Designing a minibinder against the splicing factor PRP46

The target was pre-mRNA-splicing factor PRP46 from Agaricomycetes incertae sedis.

Target sequence: MRTKAQIHVLAGHTGTVADVKCQESDPQVITGSMDSTVRLWDLAAGKTMTTLTHHKKSVRALAVHPTEFSFASGSAGGNNIKKWKCPEGMFVHNFSGHDAIVNTLSVNAEGVLFSGGDNGTISLWDYKTGLPFQNMEDIPQPGSLDAEAGVFCSTFDQTGTRLITGGADKTIKIYAEQTQ

Starting minibinder: AMRILMKILVQLLQEQLDWQDKITEKINKNNNKKKIKKIKIRNLKIETTTTTTTTILILIIWWISIIIYYK

Structure prediction before any mutation:
């Protein structure tokens, strides 16, 4: 008779865990929480490796770069999007200018970071430099209320050439490079 | 609940698009279609907008197609 046992319980956050990301290299698990911290976990030991306390508000969004050993975390307020180096969690820079509660972050291998705000605003960034190159508002479905403007979630496709977002207006949008 | 449903639908649609790209790549190879160029997105626009109901129907049809294809 086999016992049904958890392999690890990764305890330490004092608030709701809002996002979890995994990667093959260390740290294999990264979490963002309503306690305003990001934790980097040592999965083999089942313990926190590093706690990042630089965000002043809830961390709702994480994005792990697919090929670079880094990730971004998103929160609210000034300097609400931050880039970190793996494995030790060294701060790299901010992505400044998206004045919103960041609900979702996504990054592709080409170095495009997408940020989606709770107010329906959208920004695209050069991941390496941290500079924005496009800002726009997500157009809600006609007849939607203002409270239904937010971007909830996002992902790039496998090629990194299409971005898929889910919105509070109950729509899913697919974005692609504008061709002339 | 709505946030969770939306996350699931977005992920499933991403997987469906990736699967379609693999099939299209095989067809284009037979038609002598050439290499996929690396594209850095610099000017996004909305290509498609779908509702959650329509997305669920698309995924059901796609799932049925996978069952038939791998049977």
């Amino acid at each position: 008779m086999r016992t049904k046992a958890q392999i690890h319980v990764l305890a330490g956050h004092t608030g709701t865990v809002a996002d979890v990301k995994c990667q093959e290299s260390d740290p294999q698990v990264i979490t963002g929480s309503m306690d305003s911290t990001v934790r980097l976990w040592d999965l083999a030991a089942g313990k926190t490796m590093t706690t990042l306390t630089h965000h002043k508000k809830s961390v709702r969004a994480l994005a792990v770069h697919p090929t670079e050993f880094s990730f971004a975390s998103g929160s609210a307020g000034g300097n609400n999007i931050k880039k970190w180096k793996c494995p030790e969690g060294m701060f790299v820079h901010n992505f400044s200018g998206h004045d919103a509660i960041v609900n979702t972050l996504s990054v592709n291998a080409e170095g495009v970071l997408f940020s989606g705000g709770d107010n329906g605003t959208i920004s695209l960034w050069d991941y390496k430099t941290g500079l924005p190159f496009q800002n726009m508002e997500d157009i809600p479905q006609p007849g939607s209320l203002d409270a239904e403007a937010g971007v909830f979630c996002s992902t790039f496709d496998q090629t990194g050439t299409r971005l898929i977002t889910g919105g509070a207006d109950k729509t899913i949008k697919i974005y692609a490079e504008q061709t002339q | 609940a709505m946030r969770i449903l939306m996350k699931i639908l977005v992920q499933l649609l991403q997987e469906q698009l990736d699967w379609q790209d693999k099939i299209t790549e095989k067809i284009n190879k037979n038609n002598n279609k050439k290499k996929i160029k690396k594209i850095k997105i610099r000017n996004l626009k909305i290509e498609t907008t779908t509702t959650t109901t329509t997305t669920i129907l698309i995924l059901i049809i796609w799932w049925i197609s996978i069952i038939i294809y791998y049977k």

All structures and effects on binding were computed rather than measured.

The first trial, L9M/D18N, gave a variant predicted to associate less readily than the starting design, which remained the template for further edits. Neither design could be placed reliably on the target, so there were no contacts to explain the difference.

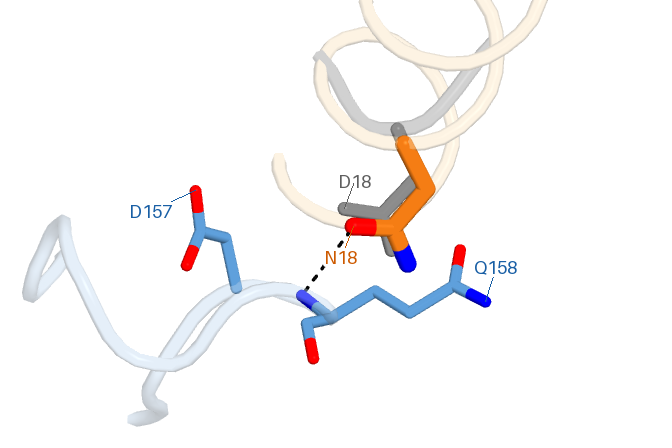
D18N near target D157 and Q158, with the old side chain in gray, the new one in orange and target residues in blue. Each close-up shows one of several predicted models, with close polar atoms joined by dashes; a bond that most other predictions lack is treated as absent in the text.

The I41V/T49S variant was also predicted to bind worse and was dropped. Each edit trimmed a carbon, one in the binder's loop and one in its strand, but the binding mode stayed unresolved and the cause unclear.

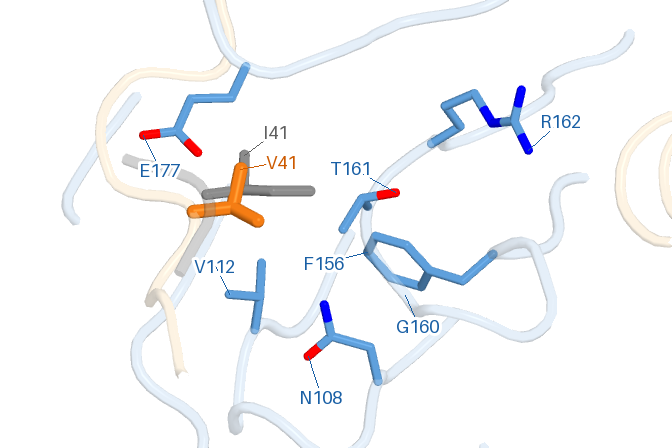
I41V with nearby target residues, including V112, F156, T161 and E177.

With L44W, the modelled interface was far better, and this variant became the template. The binder now had a defined position, with its strand paired along target I172 to A176 and its first helix across the neighbouring strands. From the binder's strand, W44 nestled among target residues including V112, L124, F133, F156, L163 and Y175, while its backbone hydrogen-bonded to target Q134. The broad indole presumably filled this hydrophobic pocket better than leucine could.

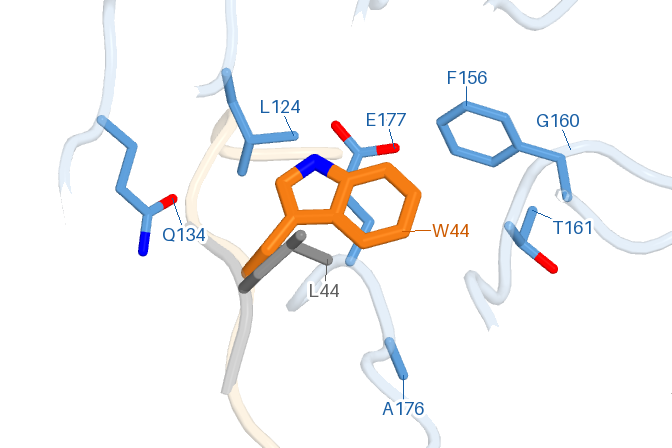
L44W among target residues including L124, Q134, F156 and T161.

In V10N/D21Y/K38T, predicted binding was far weaker than in the template, which was retained. The defined binding mode disappeared. In the template's first helix, V10 had rested against target C153, I164 and I172, and binder D21 had formed a salt bridge with target R162. Binder K38, in the loop, had touched target T179. Burying a polar amide or losing the salt bridge could each have been costly, but their effects could not be separated.

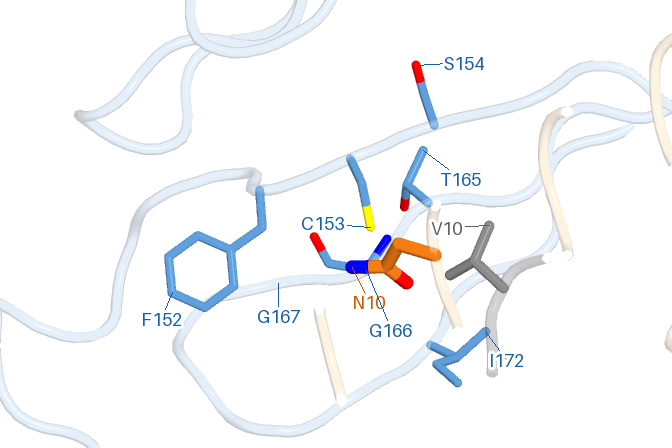
V10N, laid onto the earlier design's pose, near target F152, C153, S154 and I172.

E47M was expected to associate about as readily as the template and was not adopted. Either residue at this strand position made a main-chain hydrogen bond with target I174 and touched target A176, suggesting that the charge mattered little. A new hydrogen bond from the backbone of binder R42 to target E177 brought no evident benefit.

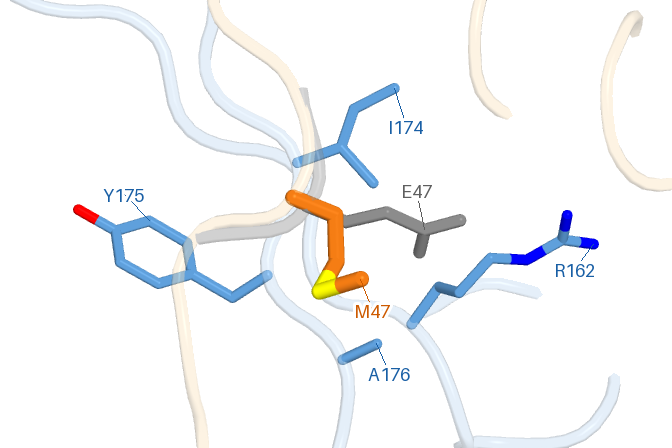
E47M beside target R162, I174, Y175 and A176.

The L17W/D18K/K37S variant was predicted to bind far worse and was discarded. In the binder's first helix, W17 kept leucine's contact with target I164 and also reached D157, R162 and I174. Binder K18 removed a like-charge pairing with target D157 but lost the hydrogen bond to the target's Q158 backbone. Binder position 37 had no persistent contact either way. Neighbouring helix contacts shifted, perhaps because tryptophan crowded that face, though no single edit could be blamed.

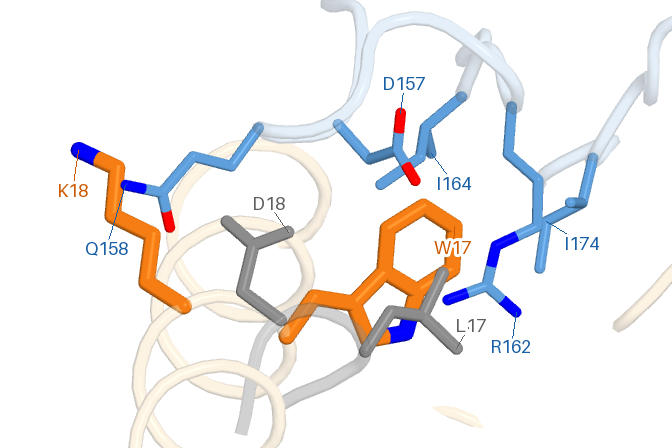
L17W/D18K with target D157, Q158, R162, I164 and I174.

For L9I/D18S, both in the first helix, the computed interface was worse, and the template stood. Binder position 9 still touched target I172, and serine preserved the hydrogen bond to the target's Q158 backbone. The cost may have arisen indirectly: despite gains elsewhere, binder V10, Q14 and T49 lost contact with target I172, I164 and T171, respectively.

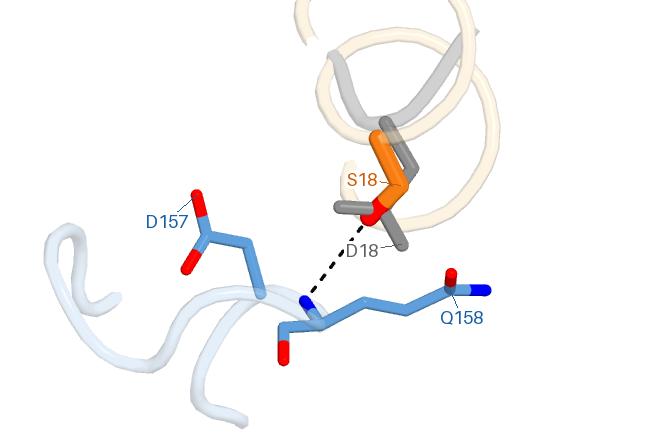
D18S beside target D157 and Q158.

With K40E, predicted binding was far weaker, and the edit was rejected. In the binder's loop, K40 had lain against target E110 and E177, forming a salt bridge with E110. Glutamate found no lasting partner, plausibly because those acids repelled it. The surrounding loop also let go, with binder I39 and I41 losing their main-chain hydrogen bonds to target Q180 and Q178.

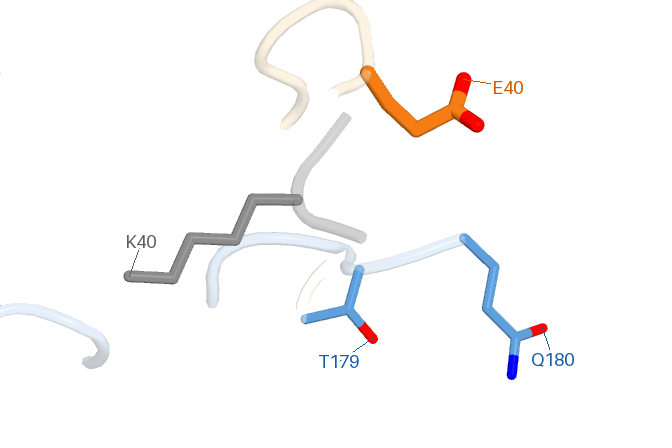
K40E, with the old binder laid onto the new pose, near target T179 and Q180.

T50N/T52I was predicted to associate more readily and became the template. These positions, where the binder's strand gave way to its second helix, kept their main-chain hydrogen bonds to target I172 and K170, respectively. Binder N50 gave up threonine's additional hydrogen bond to the target's I172 backbone, while binder M6 traded target C153 for T171. Isoleucine may have better suited the aliphatic stem of target K170, but the contacts did not clearly explain the gain.

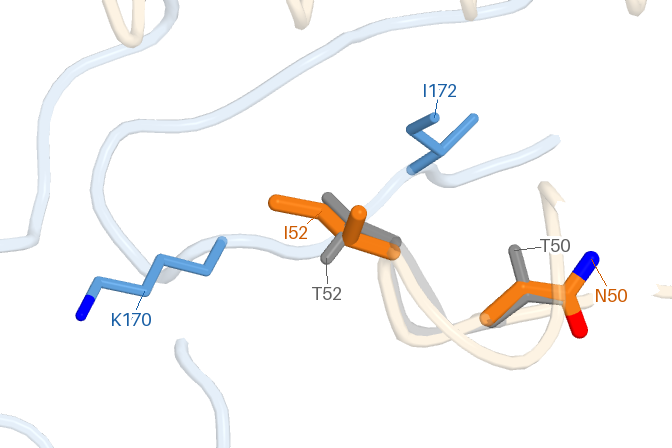
T50N/T52I alongside target K170 and I172.

The R3M/E47M variant was expected to bind about as well as this new template and was not kept. In the binder's first helix, M3 still lay against target F152, losing both arginine's salt bridge to target D118 and its proximity to the positive target R60. Those effects may have cancelled. Binder M47 again preserved the strand contacts.

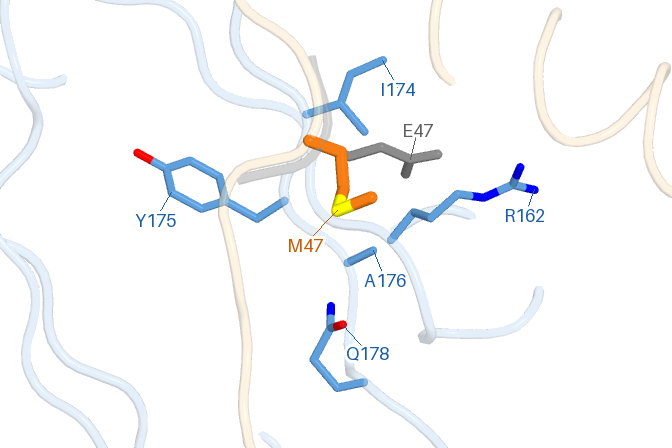
E47M with target R162, I174, Y175, A176 and Q178.

For L17M/K40F, the modelled interface was far worse, so the template stayed. The binder no longer settled in a reliable position. Its L17 had touched target R162, I164 and I174, and its K40 had paired with target E110. Disturbing the helix packing or removing the loop's charge might have been responsible.

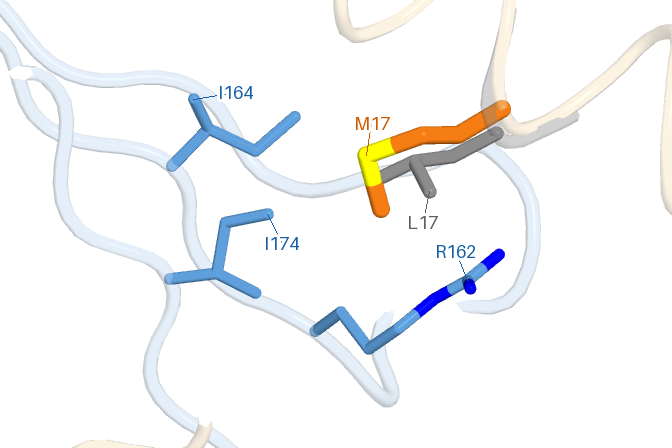
L17M near target R162, I164 and I174.

In Q14K, predicted binding was about as strong as in the template, and the edit was left out. Lysine at this first-helix position kept glutamine's contacts with target T155, D157 and I164 but lost its hydrogen bond to T155. Either that bond contributed little or a positive charge near target D157 compensated.

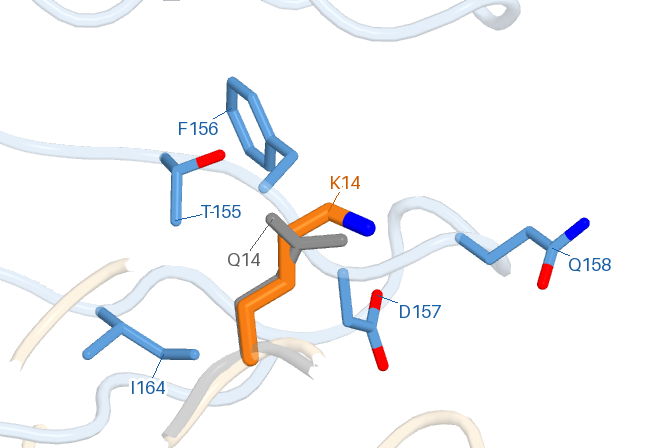
Q14K with target T155, F156, D157, Q158 and I164.

K40F alone was predicted to associate far less readily, leaving the template unchanged. Phenylalanine lost the salt bridge to target E110 and found no stable contact in its place. As with glutamate, binder I39 and I41 lost their backbone pairing with the target, suggesting that lysine helped hold the loop down in this template.

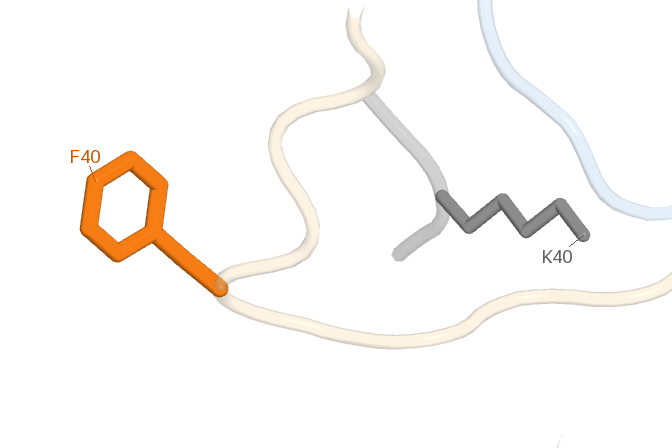
K40F, with the old binder laid onto the new pose and no target residue close enough to draw.

The I46L variant was computed to bind about equally well and was not taken forward. Both isomers, projecting from the binder's strand, rested against target K173 and Y175, a surface apparently indifferent to where the side chain branched.

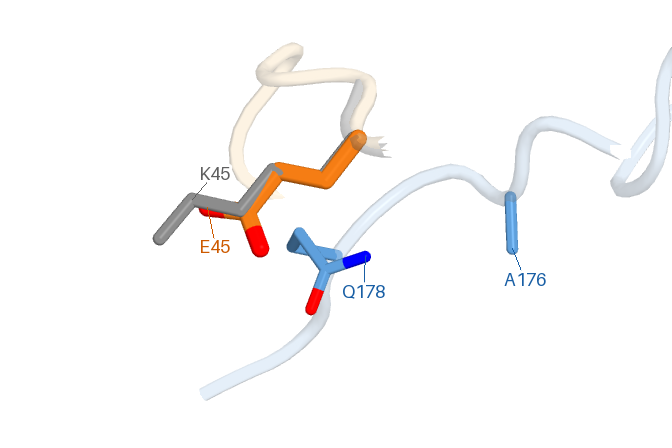
I46L beside target K173, I174 and Y175.

With K40F/I46L/E47M, the predicted interface was better than the template's, and all three edits were kept. Binder F40 lacked the salt bridge to target E110 but now lay against target T161, E177 and T179, and the loop retained its backbone pairing. Binder L46 and M47 kept their predecessors' contacts, while binder N43 lost a hydrogen bond to target Q134. The strand edits had each been neutral alone, and K40F very damaging. Perhaps one or both strand changes let the ring settle against the target, although the contacts did not show how.

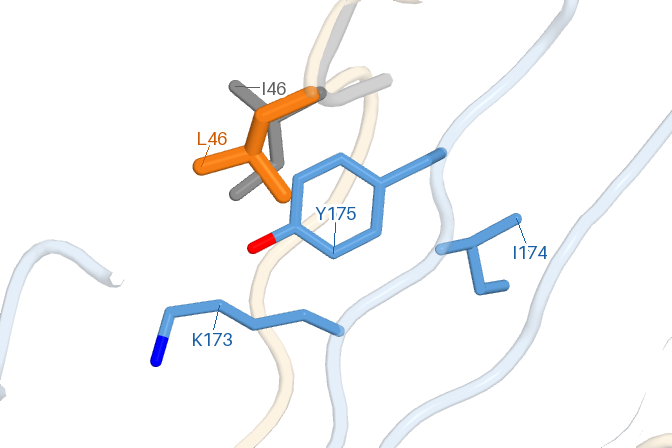
I46L beside target K173, I174 and Y175.



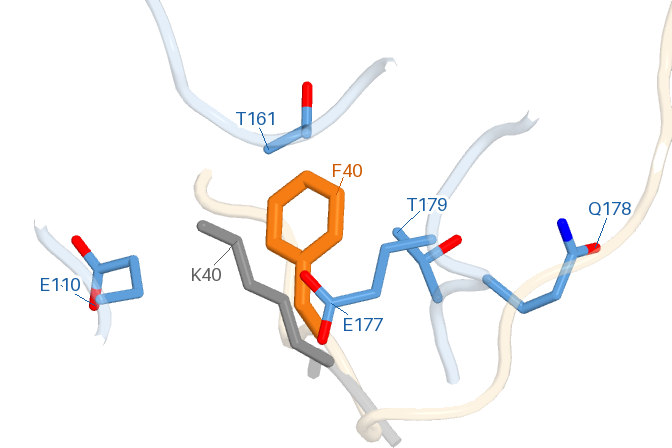
K40F with target E110, T161, E177, Q178 and T179.

The best design overall carried K40F/L44W/I46L/E47M/T50N/T52I and was predicted to bind far better than the start, with a confidently modelled interface.

Final sequence: AMRILMKILVQLLQEQLDWQDKITEKINKNNNKKKIKKIFIRNWKLMTTNTITTTILILIIWWISIIIYYK

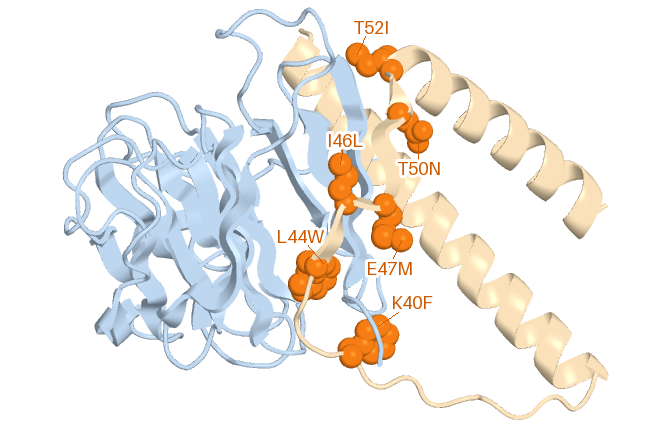
The whole final complex, with the target in pale blue, the binder in pale orange and side chains that differ from the start as orange spheres.

For this target, the predictions favored a binder whose strand and flanking residues paired by backbone hydrogen bonds along target K170 to Q180. Above all, they favored tryptophan at binder position 44, in the hydrophobic pocket around target L124, F133 and F156. Along the binder's strand, position 46 accepted isoleucine or leucine and position 47 glutamate or methionine, while N50 and I52 were favored as a pair.

In the binder's first helix, nonpolar M6, L9, V10, L13 and L17 covered the target surface around F152, I164, I172 and I174. At its edge, binder D18 hydrogen-bonded to target Q158 and binder D21 paired with target R162. Binder positions 3 and 14 tolerated methionine and lysine, respectively. Variants that made binder position 10 polar, enlarged 17, replaced D18 or D21, or made 45 acidic were disfavored, though those edits were only tested alongside others.

At binder position 40, the predictions favored a side chain that kept the loop against the target: lysine beside target E110, or phenylalanine when accompanied by binder L46 and M47. They argued against an acid there, and against phenylalanine on its own.